# A nanobody against the SecA helices and their neighboring loop

An arginine stands out on this face of preprotein translocase SecA from Actinomycetes. It projects from a helix just after a glutamate, offering a long aliphatic stem and a charged tip. Another helix and a loop complete the site. The binder was a 113-residue nanobody, numbered sequentially along its chain. Every complex described here was modeled, and every binding outcome is a prediction rather than a measurement.

Target sequence, possibly one domain of the protein: MRDPEKNHLRWVMDHPEEKLLDALARLHAAGTSSLGEGTRLVGSFRAHGLVVPVWDLPSGMGADDVAKPAAAFAERLATALATDAPLTPEERRARGGLTNRQVTLS

Starting nanobody: DVQLQASGGGSVQAGGSLRLSCVASQNLPPGSVLGWYRQVPGSQRERVALIYPDRPQYAGSVEGRFTISRDNAKNSIYLQMNNLKPEDSAVYYCRAVTYSIYWGQGTQVTVSS

Computed backbone of the complex, before any changes:
Amino acid sequence: MRDPEKNHLRWVMDHPEEKLLDALARLHAAGTSSLGEGTRLVGSFRAHGLVVPVWDLPSGMGADDVAKPAAAFAERLATALATDAPLTPEERRARGGLTNRQVTLS
Amino acid sequence: DVQLQASGGGSVQAGGSLRLSCVASQNLPPGSVLGWYRQVPGSQRERVALIYPDRPQYAGSVEGRFTISRDNAKNSIYLQMNNLKPEDSAVYYCRAVTYSIYWGQGTQVTVSS
């Protein structure tokens, strides 16, 4: 039975907070932060010292539908986590948006 | 589904150059992780180079000799290989990580002494 309302996916990630926020910001600024067509990274929140990114999913889409895109996302995230360059202005803007309480309310 | 078509392999003497090309069947998002891997029979594929989004990274054994690049308008990924050595002989595969992971079919590079 599908929930007809909008779905959110939360993904608990065990990475240092500042590194993870930087990496998510890089992916978001580059336009590659989604988990496939119709999904969108909308923000993050903190839980128990961990940053938890949140995606909007289309109605009827569940975790199984994003398994392959999530694996590809994990590869892109690992590459972004390894980046030591300072954030660009666009990446800094993206980082600010990821921590906005407006997009992380759940 | 993205299909990647690799080409440009061949035989060359040590010290020579080759340019590998990989053409995607559709647009590759600018933030895709694009790369080249190689495989010698009996071994696992090893990373040779990757580019993300515009910053290249290289295996130590090829740094200074190989250059990865991308041409978004042509949906293409390139590997310029200079000063080739016999140990560079392998099947070279391009790889694109977009919203899924895609591999090319490979192109053989053979470097003779």

In the starting model, the target's Arg76 lay against the binder's Val33 and shared a backbone hydrogen bond with its Thr98, while target Glu75 formed a salt bridge with binder Arg95. All mutations were in the binder, and each mutant was compared with the parent, the best design at that point.

## The target loop and the surface beside it

The modeled complex suggested that Tyr99→Asn, in CDR3, loosened binding. The tyrosine had hydrogen-bonded to the backbone of target Gly31 and rested against target Ser34 and Gly36. The mutant had no reliable pose. Asparagine is polar but much shorter, though the contacts alone did not establish why it fared worse.

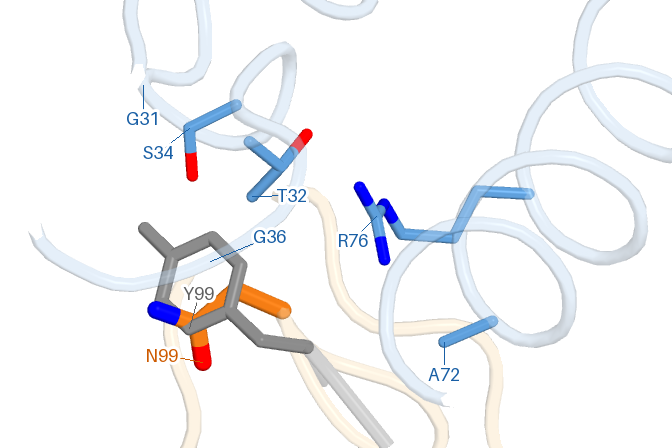
Tyr99→Asn near target Gly31, Ser34 and Gly36, with the old side chain gray, the new one orange and target residues blue. Dashes in these pictures mark polar contacts in a single prediction; the text counts only contacts that most of the models share.

Gly31→Val, in CDR1, likely lost to the parent on predicted binding. The binder's glycine had only grazed target Ala30, Thr32 and Arg76, yet with valine the binder could not be placed confidently. Glycine allows close approach and unusual backbone angles, and a branched side chain may have denied either.

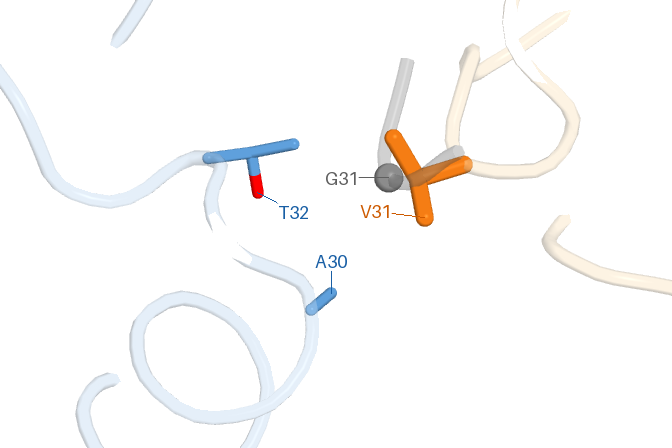
Binder Gly31→Val beside target Ala30 and Thr32.

Together, Tyr52→Lys and Val97→Arg produced a predicted loss in binding. Tyr52, in CDR2, had covered target Leu27, Thr79 and Ala80, and Val97, in CDR3, had sat against target Ala72 and Glu75. No dependable pose emerged. Both mutations put positive charge into packing positions near target Arg76, so either could have been responsible.

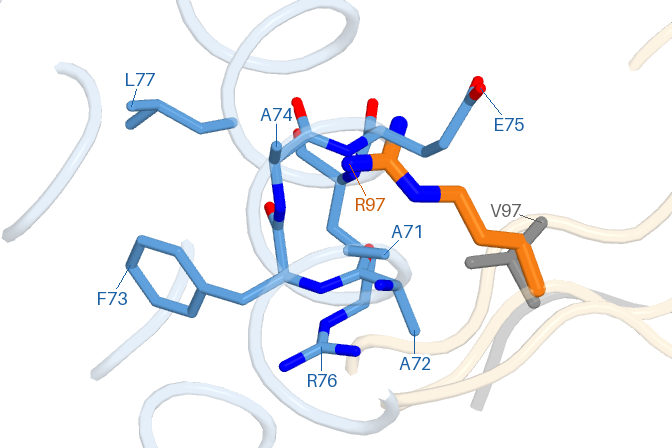
Val97→Arg laid onto the parent's pose, with target Ala72, Glu75 and Arg76.

With Gly31→Leu in place, the binder was predicted to bind worse. The glycine's light contacts gave way to an uncertain pose. Leucine branches farther from the backbone than valine, so branching next to the backbone was probably not the whole problem.

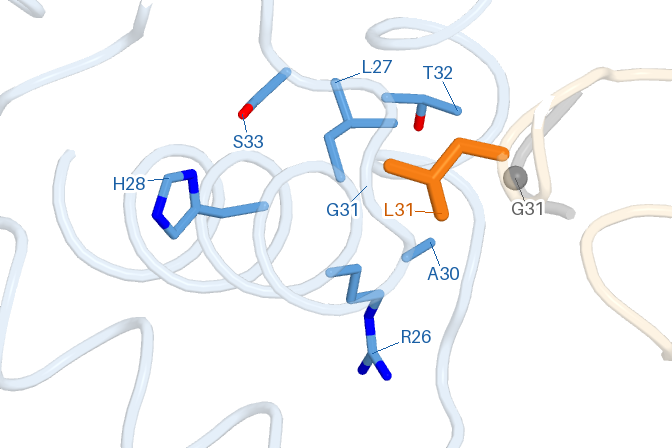
Binder Gly31→Leu laid onto the parent's pose, with target Leu27, Ala30 and Thr32.

The mutant carrying Gly31→Met and Tyr99→Asp was predicted to be a weaker binder. Its placement was unresolved, leaving no new contacts to examine. Methionine added bulk, however flexible, opposite target Ala30 and Thr32, while aspartate removed the ring that had reached the target loop. Their effects could not be separated.

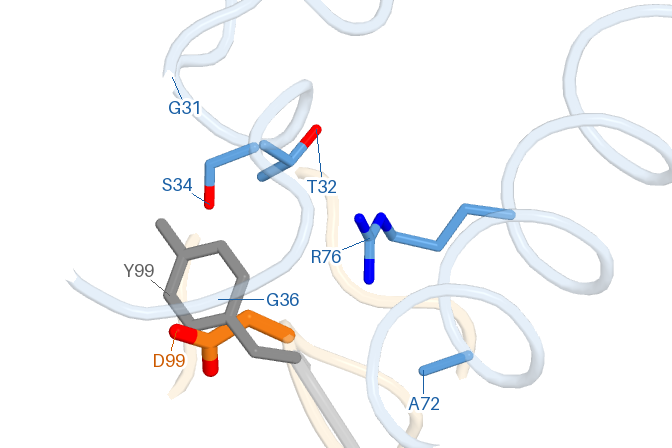
Tyr99→Asp near target Gly31, Ser34, Gly36 and Arg76.

The binder with Val97→Ile and Tyr99→Glu was expected to bind about as avidly as the parent. Ile97 kept valine's contacts with target Ala72 and Glu75 and also reached Arg76. Glu99 gave up the loop contacts and merely brushed target Lys68, Pro69, Ala72 and Arg76. Extra packing may have offset that loss, or glutamate may have suited the basic residues nearby. The tyrosine appeared replaceable in this pairing, but the tie left the parent unchanged.

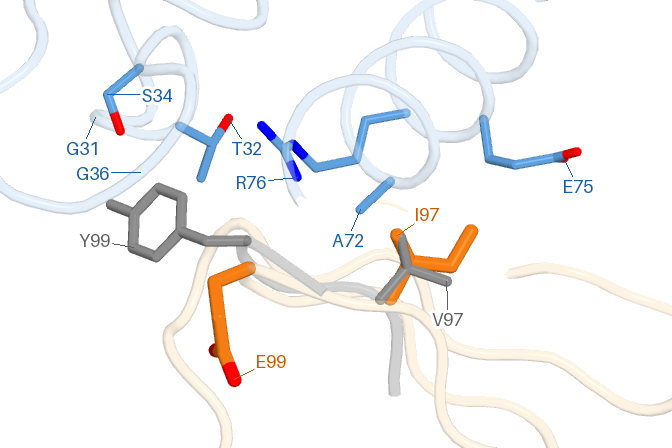
Val97→Ile and Tyr99→Glu with target Gly31, Ser34, Gly36, Ala72, Glu75 and Arg76.

Modeling indicated that Gly31→Thr loosened binding. Threonine brought a hydroxyl toward target Ala30 and Thr32, but no trustworthy pose resulted. Since polar and nonpolar replacements fared alike, the likely issue was space or backbone freedom.

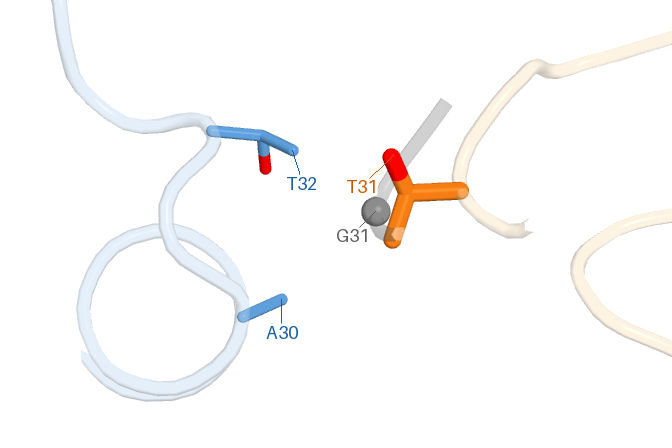
Binder Gly31→Thr beside target Ala30 and Thr32.

## CDR3 along the Arg76 helix

Ser100→Leu likely beat the parent on computed binding. Serine had made only glancing contact with target Ala72, whereas leucine settled against Lys68 and Pro69. A proline ring and a lysine's aliphatic stem offer nonpolar surface, which leucine probably covered better than a small, polar serine could. This mutant became the parent.

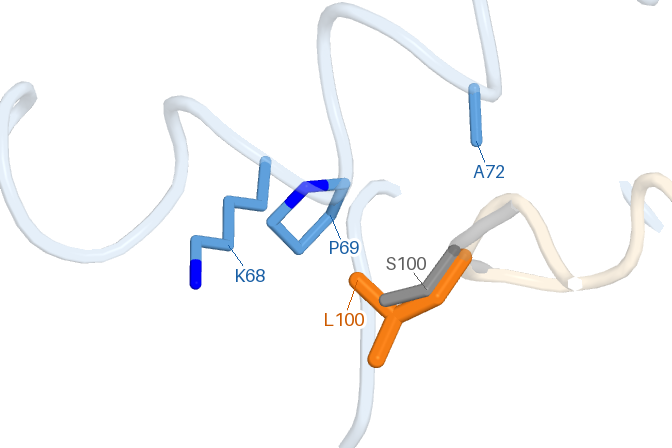
Ser100→Leu with target Lys68, Pro69 and Ala72.

Introducing Arg95→Tyr and Val97→Asp produced a large predicted loss in binding. Arg95 had supplied the salt bridge to target Glu75, and Val97 now lay against Ala72, Glu75 and Arg76 in the parent. The mutant could not be positioned reliably. Removing a positive partner for Glu75 while placing a negative charge beside it was plausibly unfavorable, though neither mutation was tested alone.

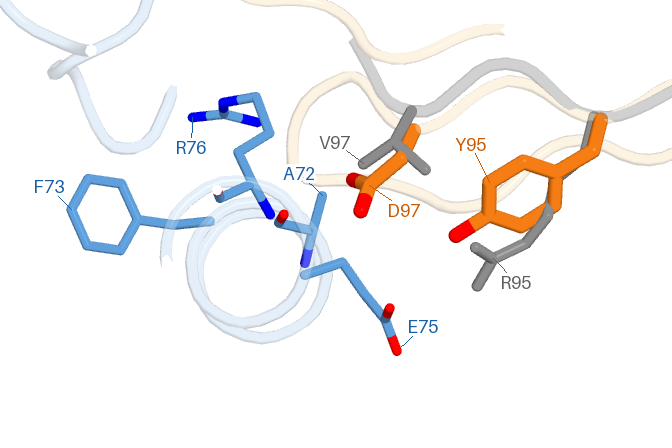
Arg95→Tyr and Val97→Asp laid onto the parent's pose, with target Ala72, Glu75 and Arg76.

With Val97→Leu and Tyr99→His, the binder was computed to bind far worse. Val97 had fitted against the helix, while Tyr99 had hydrogen-bonded to the backbone of target Gly31 and touched target Thr32. The new pose was uncertain. Leucine kept the nonpolar character but changed the shape, and histidine offered a shorter, more polar ring. Either could have disturbed the fit.

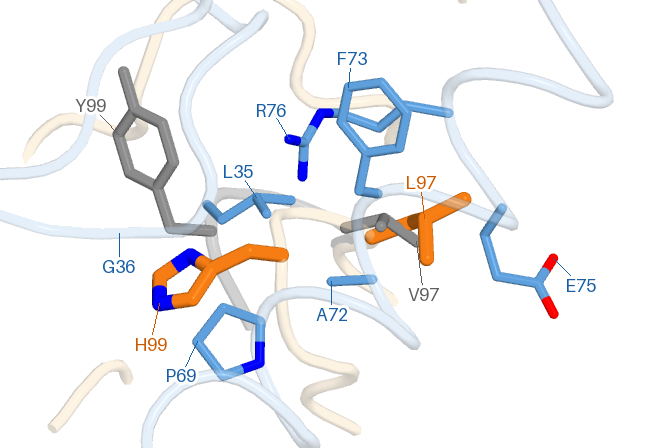
Val97→Leu and Tyr99→His laid onto the parent's pose, with target Gly36, Ala72, Glu75 and Arg76.

## CDR1, CDR2 and the surface between the helices

The Ser32→Thr mutant was computed to be a weaker binder than the parent. The binder's serine had lightly touched target Thr32, but the threonine held no consistent contact. Tyr99 also lost its hydrogen bond to the backbone of target Gly31. The added methyl may have shifted CDR1, with effects that spread to CDR3.

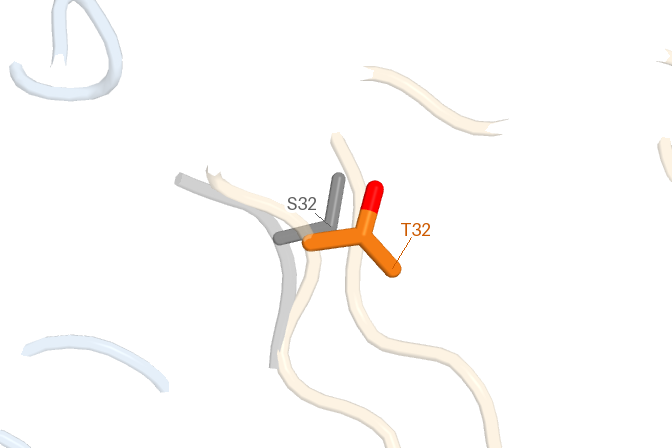
Binder Ser32→Thr, with no target residue close enough to be drawn.

The binder with Val33→His and Tyr52→Ile was expected to bind much less avidly. Val33 had rested on target Arg76 and Thr79, and Tyr52 on Leu27, Thr79 and Ala80. No convincing pose remained. A larger, polar ring replaced a compact side chain just as its neighbor lost a flat aromatic face, so the pair may have spoiled the fit around Thr79.

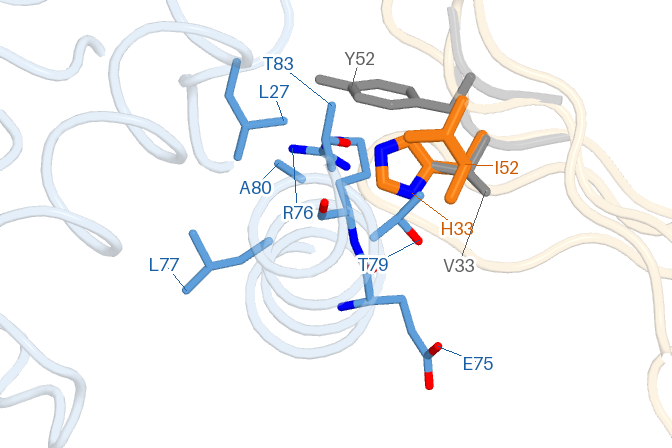
Val33→His and Tyr52→Ile laid onto the parent's pose, with target Leu27, Arg76, Thr79 and Ala80.

The model suggested that Tyr52→Phe greatly loosened binding. Phenylalanine kept the ring that had covered target Leu27, Thr79 and Ala80, yet the binder's placement became unreliable. Only a hydroxyl had been removed, and no hydrogen bond to the target had been seen for it. The contacts did not explain this result.

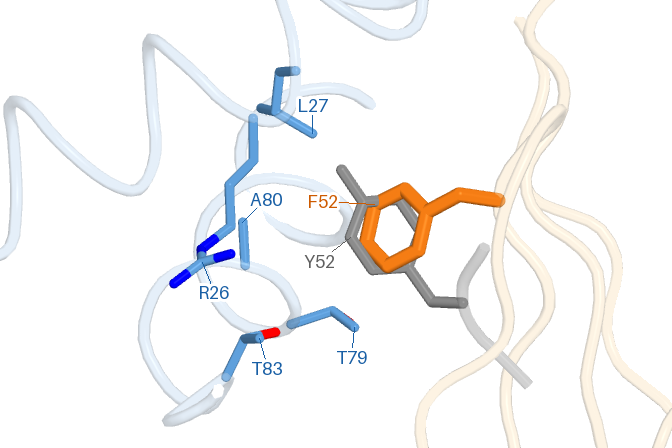
Tyr52→Phe with target Arg26, Leu27, Thr79, Ala80 and Thr83.

Pro53→Leu with Thr98→Trp likely won on predicted binding. Pro53, in CDR2, had made no lasting contact, while Leu53 just reached target Ala30 and Glu91. Trp98 retained the backbone hydrogen bond to target Arg76, a kind of bond that can survive a change of side chain. Tyr99 lost its bond to target Gly31. These small shifts did not clearly explain the gain, and neither mutation could claim it alone. Both were carried into the new parent.

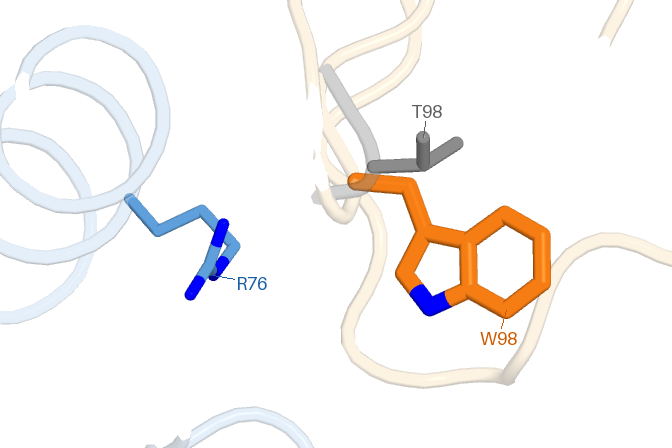
Thr98→Trp beside target Arg76.

## Packing positions across the three CDRs

Gly31→Ile with Tyr99→Ile produced a large loss in predicted binding. The binder's glycine had still skimmed target Ala30, Thr32 and Arg76, and Tyr99 had rested on target Gly36. The mutant found no well-defined pose. Bulk at position 31 was a reasonable suspect, given the earlier single mutants, but losing the ring at 99 may also have contributed.

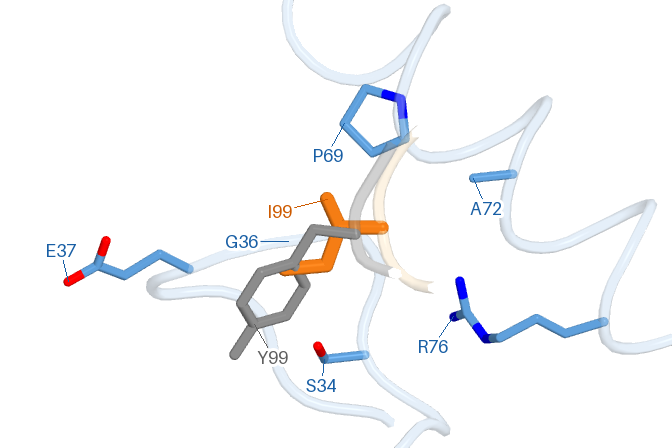
Tyr99→Ile laid onto the parent's pose, with target Ser34, Gly36, Pro69 and Arg76.

With Val33→Leu and Leu100→Ile, the binder was predicted to bind far worse. Val33 had fitted against target Arg76 and Thr79, and Leu100 against Lys68 and Pro69. The mutant's pose could not be trusted. Both positions stayed nonpolar, so the longer side chain at 33, the altered branching at 100, or both probably mattered.

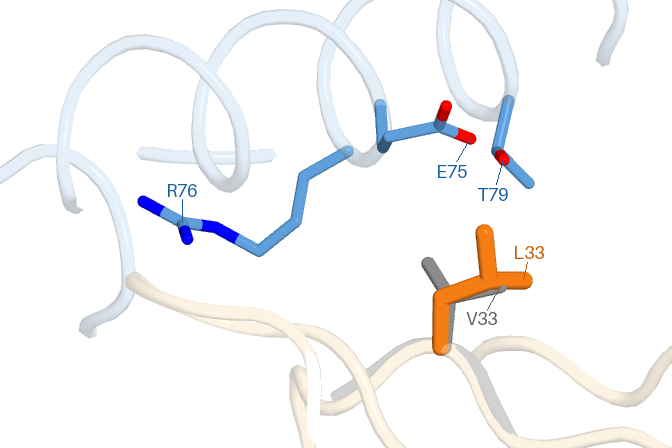
Val33→Leu laid onto the parent's pose, with target Glu75, Arg76 and Thr79.

Tyr52→Phe, now made in the parent carrying Leu53 and Trp98, gave a much stronger predicted binder. In this parent the tyrosine had contacted target Thr79 and Ala80, and phenylalanine reached Leu27 as well. Binder Gly31 gained a backbone hydrogen bond to target Thr32, and Leu53 came to rest against target Arg26.

The same mutation had been strongly unfavorable with Pro53 and Thr98, so its effect depended on the background. Perhaps replacing the adjacent proline freed CDR2 to seat the ring differently, although the role of Trp98 could not be excluded. Phe52 was carried forward.

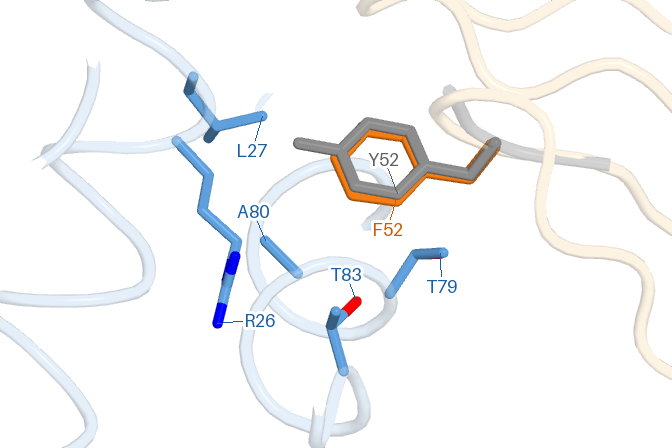
Tyr52→Phe among target Arg26, Leu27, Thr79, Ala80 and Thr83.

The binder with Val97→Lys was expected to bind far less avidly than the parent. Valine had nestled against target Ala72 and Arg76, and with lysine no credible pose was found. Although target Glu75 was nearby, a long, charged side chain probably suited this close packing poorly, especially beside an arginine.

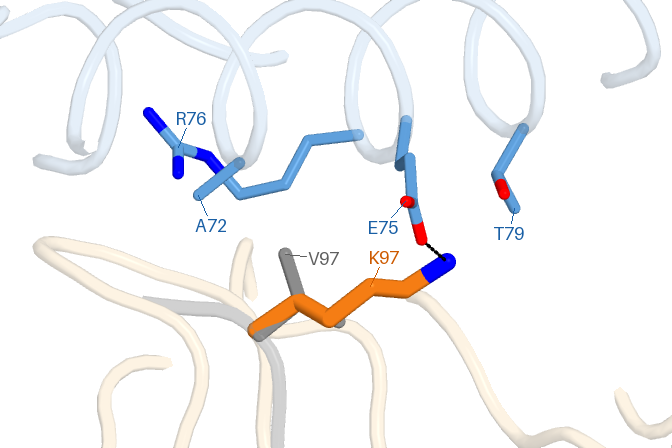
Val97→Lys with target Ala72, Glu75, Arg76 and Thr79.

## The whole interface

The best design overall carried Tyr52→Phe, Pro53→Leu, Thr98→Trp and Ser100→Leu. It was predicted to bind far better than the starting nanobody, and its interface was modeled with confidence.

Final nanobody: DVQLQASGGGSVQAGGSLRLSCVASQNLPPGSVLGWYRQVPGSQRERVALIFLDRPQYAGSVEGRFTISRDNAKNSIYLQMNNLKPEDSAVYYCRAVWYLIYWGQGTQVTVSS

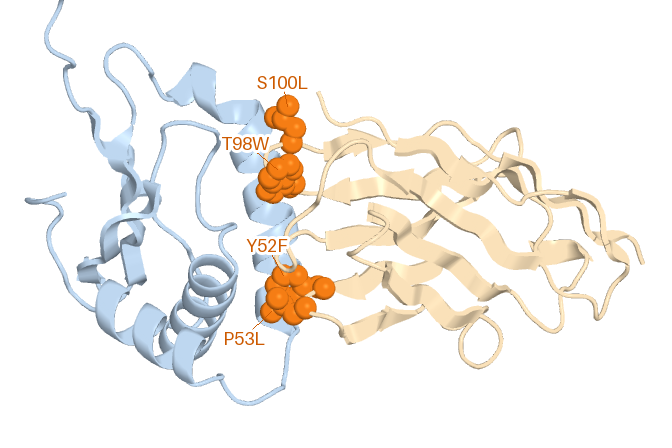
The final complex, with the target pale blue, the binder pale orange and the side chains that differ from the start as orange spheres.

The predictions favored close, mostly nonpolar packing along the target's Arg76 helix. Binder Val33 met Arg76 and Thr79, Val97 met Ala72 and Arg76, and Ile101 met Ala72. Leucine at binder position 100 was preferred over serine against target Lys68 and Pro69. The polar links to this helix were binder Arg95's salt bridge to Glu75 and Trp98's backbone hydrogen bond to Arg76.

Between the helices, the models favored an aromatic ring at binder position 52 over target Leu27, Thr79 and Ala80, with Leu53 against target Arg26. Phenylalanine was preferred there only with Leu53 and Trp98 present. At the target loop, binder Pro29 and Gly31 met Thr32, and Tyr99 covered Gly36. Position 99 appeared to have some latitude, since glutamate was tolerated alongside Ile97.

The predictions argued against adding a side chain at binder position 31, enlarging Ser32 to threonine, or placing charge at 97. Larger residues at 33 and removal of Arg95 were also disfavored, though only in paired mutations. Overall, they favored keeping the compact residues at close contacts and extending nonpolar coverage at the edge of the site.